# A nanobody against a phage tail terminator protein

The target was the phage tail terminator protein from Candidatus Accumulibacter.

Target sequence: MLGLEPLLRARLAEIPGLTGVYGAPDEVESGSARKVPPCLFVRWGGYHVIERAHGHKSVRVDSRWHVVLVLHNNLDPADGSPARADAATLLDAVLAKLLGWRPGSGYGPLALADEAKPPTYRAGVLRFPIAVTSQLVVSGS

Starting nanobody, numbered sequentially along the chain: QVQLQESGGGLVQPGGSLRLSCAASGSGFSNYILGWYRQPPGKQREWVATILISGQANYADSVKGRFAISRDNAKNTVYLQMNDLKPEDTAVYYCNAFQILGNSWGQGTQVTVSS

Here is the predicted structure of the unmutated complex.
């Protein structure tokens, strides 16, 4: 299930304008302030079982992933529209890269999750969480 | 949709400086995220620097402190000032202009750092 992280990071690294795409340990250890925005953090959000088969030897899961866009909110008092345009541009680019994308390696196409979390703002930094899901089959021996 | 043309590349000795320019034609330049990328000989293209619509500039670790990106929206031009050049900076440098409906690249300009 966690094998999707490097695929997500590689896919998202194609977006122009990002300083980097990082995993959850980087975010926790260093905090968002230590990585220079604009950047993405990718973390696993758990799983939900969709279907069990073969006496529970085979399970289809919906694996949840959080992608958090982090920006400086450097509002020019005279014109805040450039910062909003940056956020809109980068956020839409994340969605364009992920929605319907097939990572391969047994991971199904990415879909937007049924979660709507608002952006948060702290100390001049905006955080935009996006949740996506990918289905996979997990098998026992 | 914008069209991009780089200039200012050339041969320079280690420790030298160059300034790359990228002129854009077309509309909407001020609404693009702008960047510089480079492709070293025999390697894949890599990110060098980005300047956001807001004017925030960001750099790859390998060039931080030596390179400076800037934009002039009145002249539809993005610049890369390259100082303290090293042999590993040898590459074709590409200008990029990005927004959701368009992703434009220049033809590239060669930078060679050799003694």
């Amino acid at each position: 299930m966690l094998g999707l992280e490097p695929l997500l990071r590689a896919r998202l690294a194609e977006i122009p304008g990002l300083t980097g795409v990082y995993g959850a340990p980087d975010e926790v250890e260093s905090g968002s302030a230590r990585k220079v925005p604009p950047c993405l953090f990718v973390r696993w959000g758990g799983y939900h079982v969709i279907e069990r088969a073969h006496g529970h030897k085979s399970v289809r899961v919906d694996s949840r992933w959080h992608v958090v866009l982090v920006l400086h909110n450097n509002l020019d008092p005279a014109d805040g529209s450039p910062a909003r345009a940056d956020a809109a541009t980068l956020l839409d680019a994340v969605l364009a890269k992920l929605l319907g994308w097939r990572p391969g390696s047994g991971y199904g196409p990415l879909a937007l999750a049924d979660e709507a979390k608002p952006p948060t703002y702290r100390a001049g930094v905006l955080r935009f969480p996006i949740a996506v899901t990918s289905q996979l089959v997990v098998s026992g021996s | 949709q914008v069209q991009l043309q780089e200039s200012g590349g050339g041969l320079v000795q280690p420790g030298g400086s160059l300034r790359l320019s990228c002129a854009a034609s077309g509309s909407g330049f001020s609404n693009y995220i702008l960047g510089w990328y480079r492709q070293p000989p025999g390697k894949q293209r890599e990110w060098v620097a980005t300047i956001l619509i807001s004017g925030q500039a960001n750099y790859a670790d390998s060039v931080k402190g030596r390179f400076a990106i800037s934009r002039d929206n009145a002249k539809n031009t993005v610049y890369l000032q390259m100082n303290d050049l090293k042999p590993e900076d040898t590459a074709v440098y590409y200008c990029n202009a990005f927004q959701i409906l368009g992703n434009s690249w220049g033809q590239g300009t060669q930078v060679t750092v050799s003694s």

All structures here were predicted, and every verdict on binding was computed from their interfaces rather than measured.

## CDR2 and its neighbours

The first round combined I53V and Q56E in the nanobody's CDR2, and the predicted consequence was weakened binding. Ile53 had rested against the target's Pro82, Ala85 and Asp86, with a backbone hydrogen bond to Asp86, while Gln56 had hydrogen-bonded to the backbone of target Pro37. Valine is shorter than isoleucine, and glutamate lacks glutamine's amide donor, so either could have been responsible. The variant could not be placed reliably on the target.

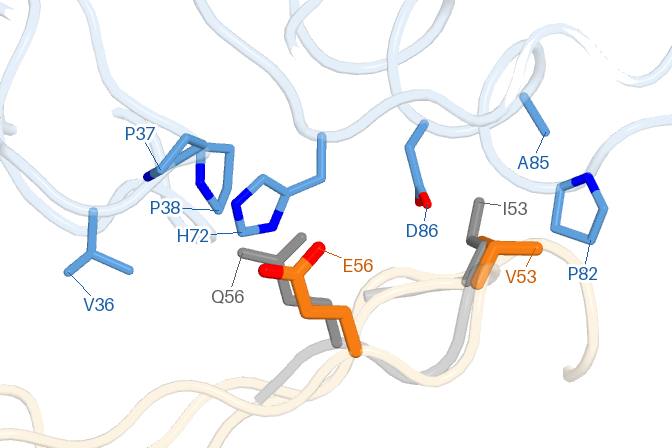
I53V and Q56E, with old side chains in gray, new ones in orange and target residues, including Pro37, Pro82, Ala85 and Asp86, in blue. Throughout, dashed lines are the polar contacts of just the one model drawn; the text counts only contacts that most of the models share.

Next came L52M with Q56W, and predicted affinity went up. Met52 kept the leucine's contacts with target Pro38 and Asp86. Trp56 gave up the bond to Pro37, lay against the target's His72 and Leu75, and hydrogen-bonded to the backbone of Asn73. The nanobody's Asn58 now bonded to Pro37, and its Phe98 reached target Ile15. The broad indole ring seemed the likelier source of the gain, though the mutations were not separated. This became the parent sequence.

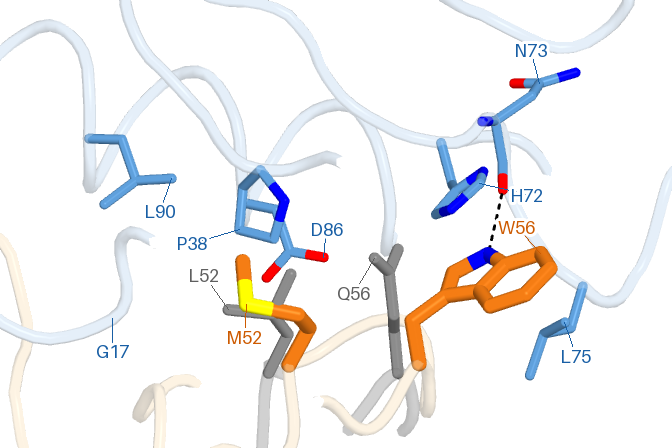
L52M and Q56W with target Pro38, His72, Asn73, Leu75 and Asp86.

T50A with N58W presumably made the nanobody a far poorer binder than the parent sequence. Thr50 had sat on target Gly17, and Asn58 had touched Thr19 while bonding to the Pro37 backbone. No dependable complex emerged. Alanine may have left a gap, or tryptophan may have been too large for the space beside these target loops.

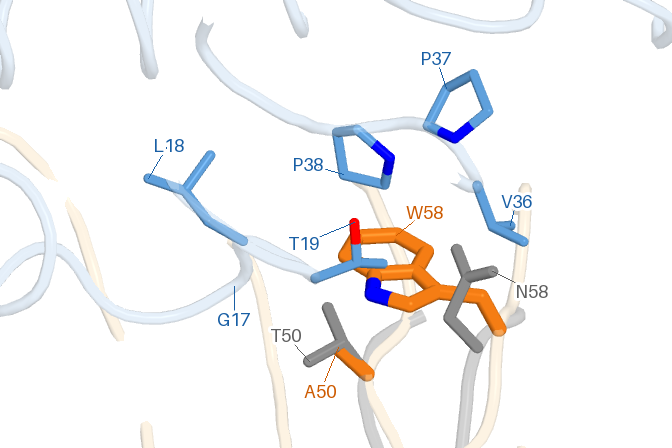
T50A and N58W with target Gly17, Thr19, Val36 and Pro37.

With I53L and S54R, modelled binding came out much weaker than for the parent sequence. Ser54 had nestled against target Pro82 and held Asp86 through both backbone and side-chain hydrogen bonds. Arginine can pair with aspartate, but it is probably too long to mimic such a close grip. Ile53 had also been reshaped, and the variant had no trustworthy binding mode from which to apportion the loss.

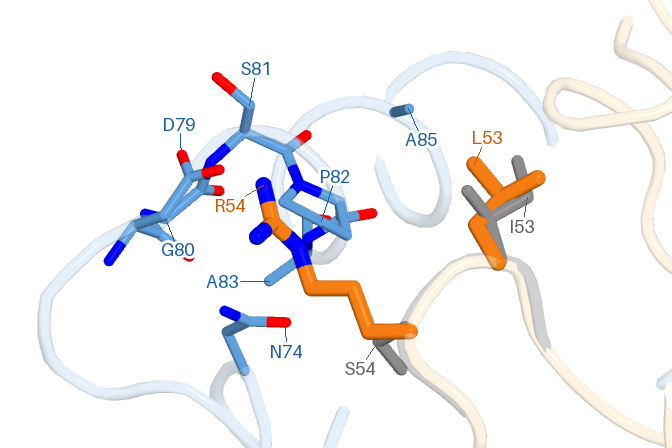
I53L and S54R laid onto the parent's pose, near target Pro82, Ala83 and Ala85.

The predicted consequence of pairing I33T with S54H was also greatly weakened binding. Ile33, in CDR1, had covered the target's Thr89 and Leu90. Threonine offered less hydrophobic surface there, while histidine put a ring in place of the small hydroxyl that had bonded to target Asp86. Either could have hurt, and the model again settled on no clear position.

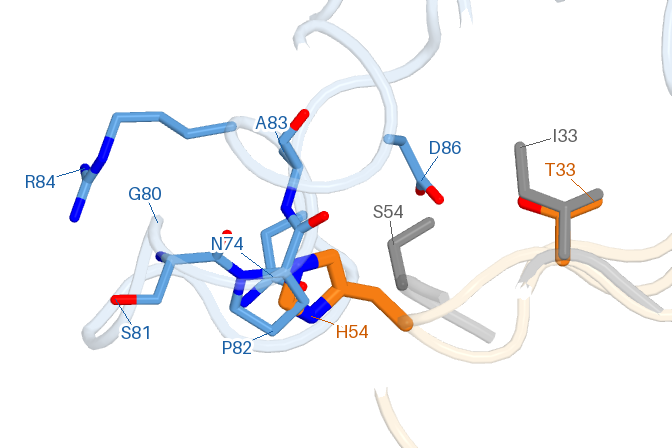
I33T and S54H laid onto the parent's pose, near target Pro82, Ala83 and Asp86.

For I53L alone, predicted affinity went down, and the docking remained uncertain. Leucine matches isoleucine in size and hydrophobicity but branches one carbon further out, so the fit against target Pro82, Ala85 and Asp86 apparently depended on shape. The loss was smaller than when S54R accompanied it, suggesting that the arginine had done additional harm.

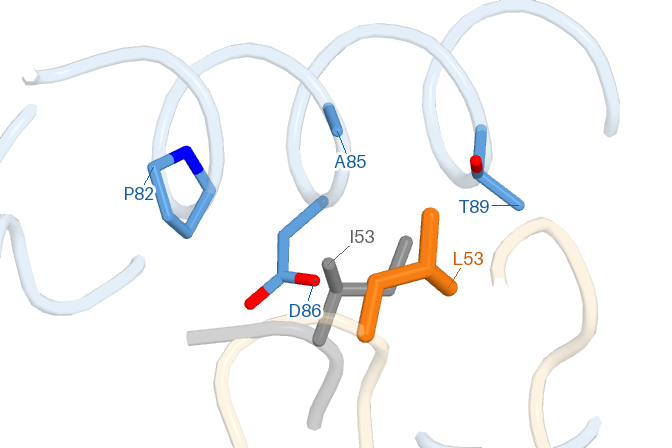
I53L with target Pro82, Ala85 and Asp86.

W56K presumably left the nanobody inferior to the parent sequence at binding the target. Lys56 still reached target His72, but lacked the tryptophan's contact with Leu75 and its bond to the Asn73 backbone. The nanobody's Asn58 also let go of target Pro37, and a new contact between framework Trp47 and target Thr19 did not compensate. A thin, flexible side chain seemed a poor substitute for a flat ring on this surface.

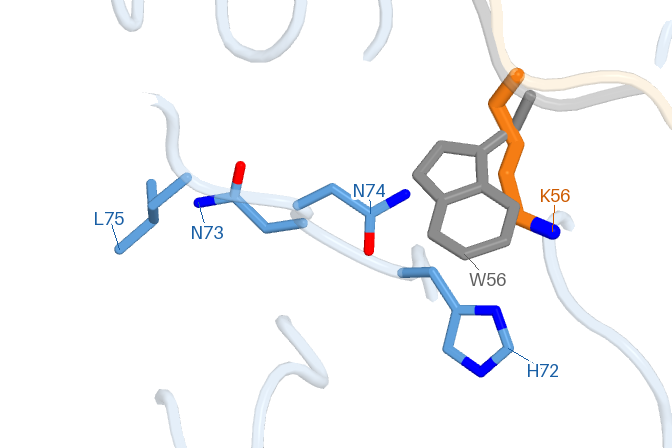
W56K with target His72, Asn73 and Leu75.

## CDR3 and the tip of CDR2

With I100H in CDR3, computed binding came out about equal to that of the parent sequence. Ile100 had leaned on the target's Thr89 and Asp92. Histidine lost Thr89 but stayed against Asp92 and hydrogen-bonded to it. The new polar interaction may simply have offset the lost packing, and the mutation was not kept.

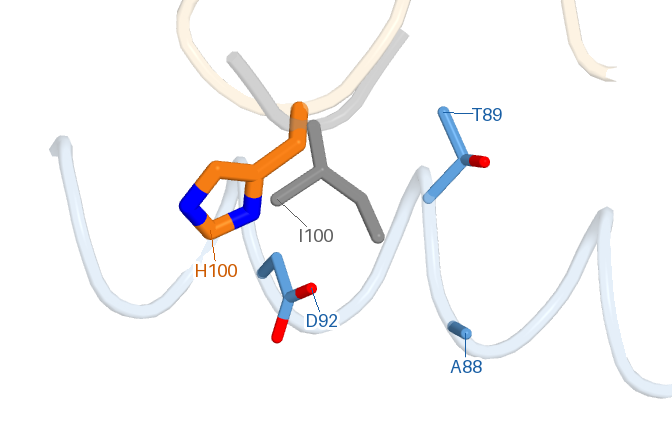
I100H with target Thr89 and Asp92.

The following round joined I53R to N103P, with sharply weakened binding as the predicted consequence. Arginine brought a long, charged chain to the spot Ile53 had filled beside target Pro82, Ala85 and Asp86. Asn103 had only grazed target Pro16, but proline could have distorted the CDR3 backbone. With no credible complex, neither mutation could be singled out.

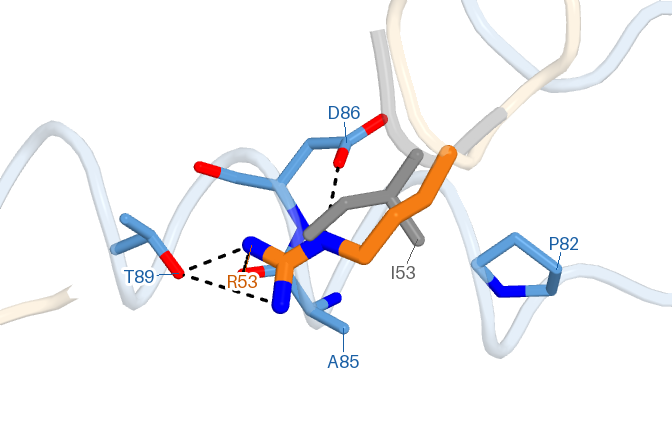
I53R with target Pro82, Ala85 and Asp86.

Predicted affinity for the I53Y variant went down. This time the complex was well defined: Tyr53 lay on target Pro82 and Ala85 and kept the backbone hydrogen bond to Asp86, but no longer packed against that aspartate. The site could evidently accommodate a ring, though it seemed to fit the start of the helix less closely than isoleucine did.

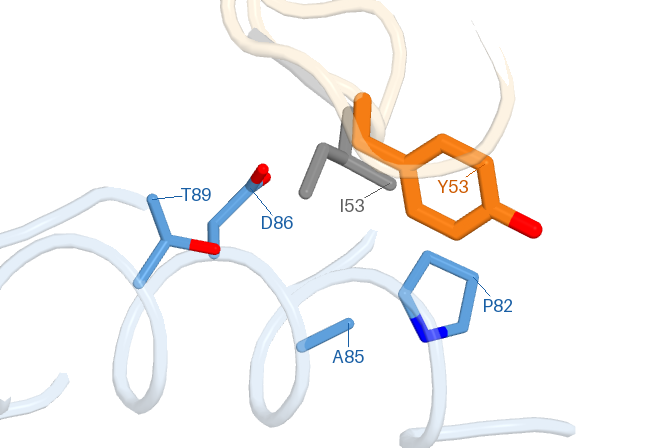
I53Y with target Pro82, Ala85 and Asp86.

Q99G presumably made the nanobody a better binder than the parent sequence. The contacts did not explain this: glutamine and glycine both only brushed target Thr89, and the neighbouring Ile100 actually lost its contact with target Asp92. Glycine permits backbone angles that other residues resist, so it may have let CDR3 settle more comfortably. The mutation joined L52M and Q56W in the parent sequence.

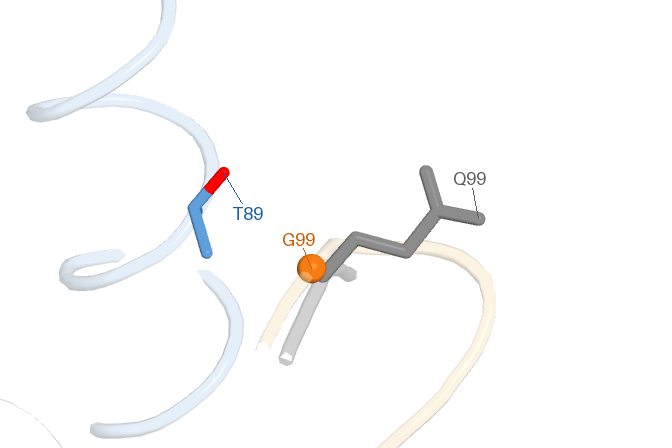
Q99G with target Thr89.

## Side chains from all three loops

With I33F, modelled binding came out level with the parent sequence. Phe33 kept the contacts with target Thr89 and Leu90 and extended to Asp86, while the nanobody's Ile100 regained target Asp92. However, Ile53 lost its packing on target Pro82 and Asp86, and Trp56 switched its hydrogen bond from the target's Asn73 backbone to that of Pro37. The larger ring appeared to redistribute contacts without net benefit, so Ile33 stayed.

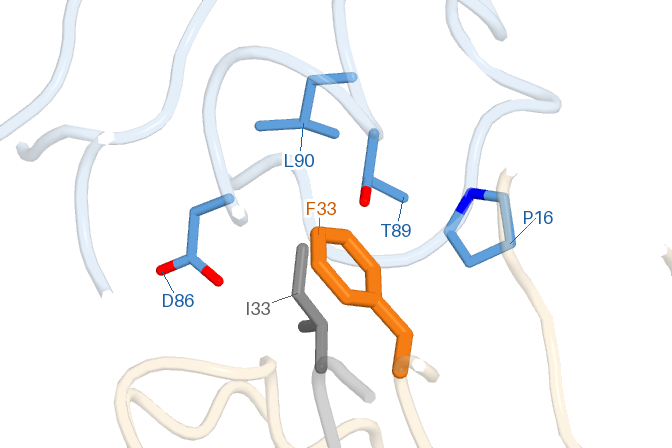
I33F with target Asp86, Thr89 and Leu90.

The predicted consequence of W56H with N96E was a large loss of binding, which the contacts alone did not account for. His56 reproduced the tryptophan's interactions with target His72, Leu75 and the Asn73 backbone, and Glu96 pressed on target Pro16, which the asparagine had scarcely reached. Burying a carboxylate against proline may have been costly, or the smaller ring may have covered too little surface.

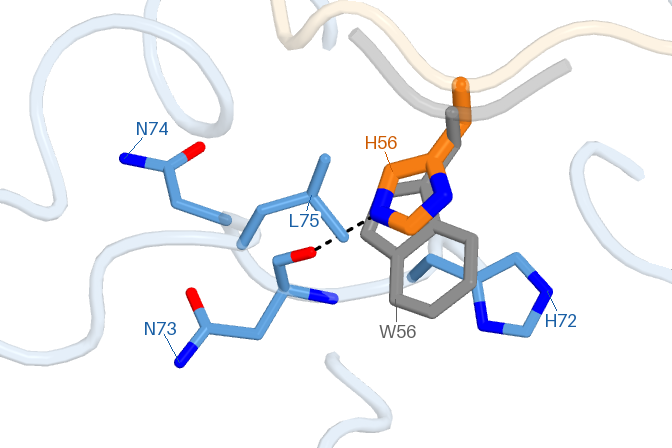
W56H with target His72, Asn73 and Leu75.

For G99V, predicted affinity fell steeply. Gly99 had just skimmed target Thr89, and valine made no lasting contact at all. Elsewhere on the nanobody, Ile100 traded target Ala88 for Asp92, and Trp56 lost its bond to the target's Asn73 backbone. Since glycine had outperformed both glutamine and the conformationally restricted valine, this position probably mattered through the shape of the loop.

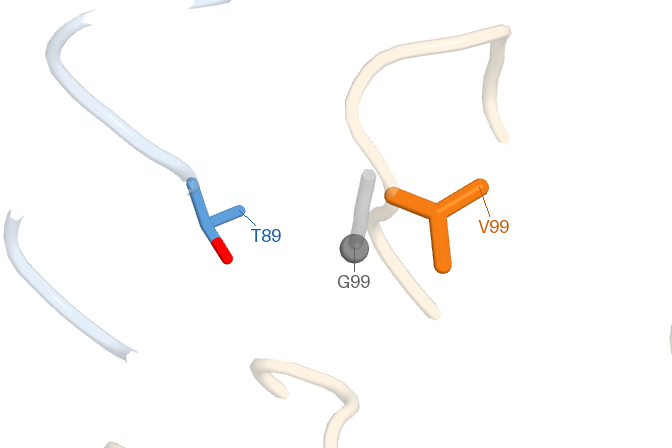
G99V with target Thr89.

## Contacts along the target's loops and helix

T50L with N58V presumably made the nanobody superior to the parent sequence as a binder. Where Thr50 had touched only target Gly17, leucine also reached Leu18 and Pro38. Val58 gave up the bond to target Pro37, kept Thr19 and added Val36. The framework joined in, with Tyr37 bonding to the target's Gly17 backbone and Trp47 both lying against Thr19 and bonding to its backbone. The nanobody's Trp56 lost target Leu75 and the Asn73 bond.

Two medium-sized hydrophobic side chains thus seemed to fill this region better than either the original polar pair or alanine with tryptophan. Their separate contributions were unknown, and both were carried forward.

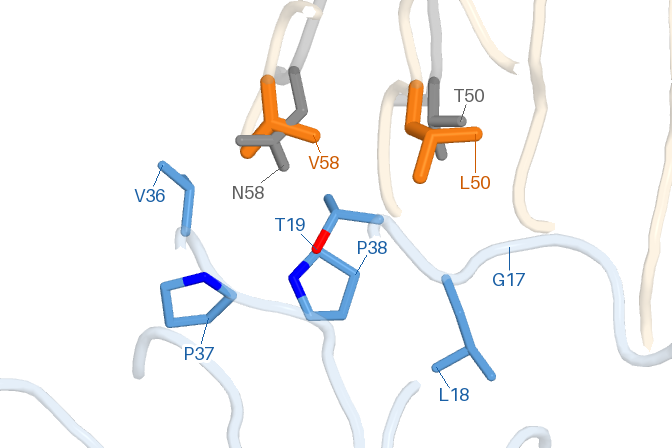
T50L and N58V with target Gly17, Leu18, Thr19, Val36 and Pro38.

With I100P, computed binding came out about the same as for the parent sequence. Ile100 had rested on target Thr89, whereas proline hardly met it. Together with the histidine result, this suggested that the side chain here contributed little. Isoleucine was retained.

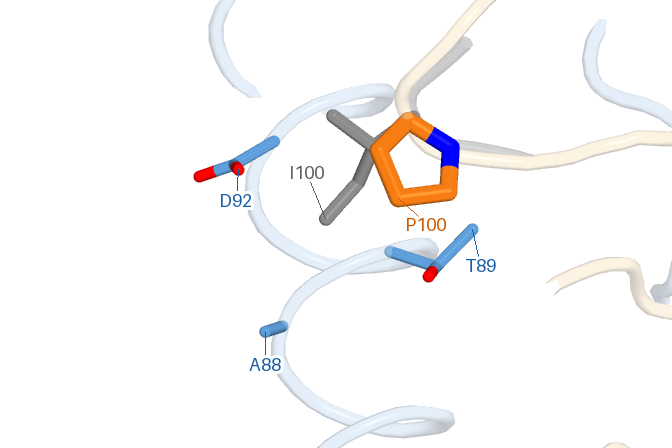
I100P with target Ala88, Thr89 and Asp92.

The predicted consequence of I53D was severely weakened binding. Ile53 had been lying against target Ala85 and Asp86, with its backbone bonded to the latter, and the variant had no reliable placement. Aspartate removed hydrophobic surface and would have set one negative charge beside another, which plausibly explained why it fared worse than leucine or tyrosine.

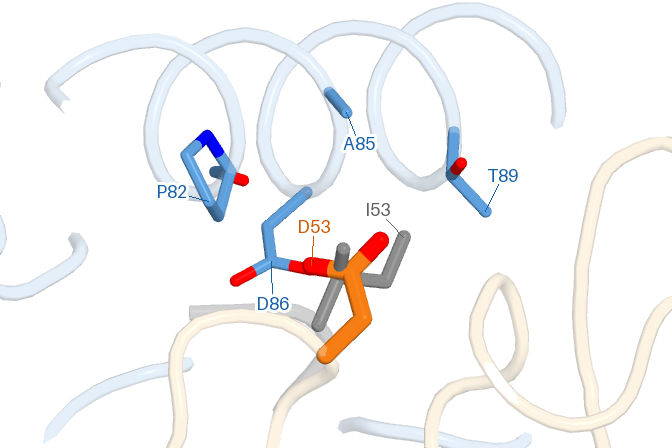
I53D with target Pro82, Ala85 and Asp86.

## The assembled interface

The best design carried T50L, L52M, Q56W, N58V and Q99G. Its interface was modelled with confidence, and its predicted binding was far stronger than that of the starting nanobody.

Final sequence: QVQLQESGGGLVQPGGSLRLSCAASGSGFSNYILGWYRQPPGKQREWVALIMISGWAVYADSVKGRFAISRDNAKNTVYLQMNDLKPEDTAVYYCNAFGILGNSWGQGTQVTVSS

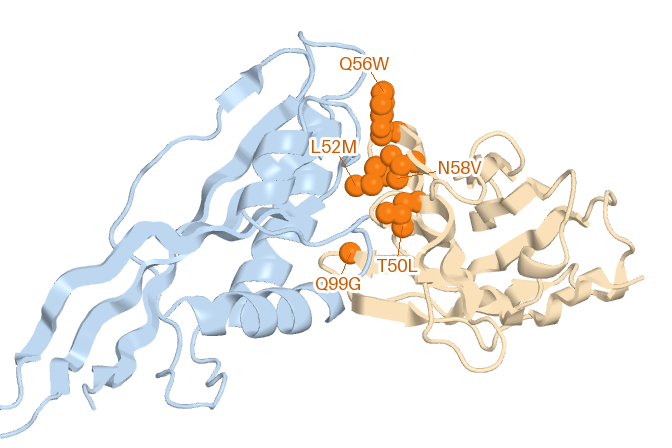
The whole final complex, with the target in pale blue, the nanobody in pale orange and the side chains that differ from the start as orange spheres.

Around the target's Pro82, Ala85 and Asp86, the predictions favored a closely fitted CDR2 tip, with isoleucine at nanobody position 53 and serine at 54, both hydrogen-bonding to Asp86. Even leucine was a poorer choice at 53. Bulky replacements for Ser54 also fared badly, although they were only tried alongside other mutations.

Over the target loops bearing Gly17 to Thr19 and Val36 to Pro38, the models preferred moderate hydrophobic bulk, supplied by the nanobody's Leu50, Met52 and Val58, with framework Tyr37 and Trp47 bonding to the target backbone. Beside target His72, they favored tryptophan at nanobody position 56 over lysine.

The target's Thr89 and Leu90 accepted either isoleucine or phenylalanine at nanobody position 33. The nanobody's Phe98, never varied, bridged that helix and the target's Ile15 and Pro16. Next to it, the predictions favored glycine at 99 and tolerated histidine or proline at 100. They argued against valine at 99, against an acidic residue facing target Asp86 and, less certainly, against glutamate at nanobody position 96 or the pairing of alanine at 50 with tryptophan at 58.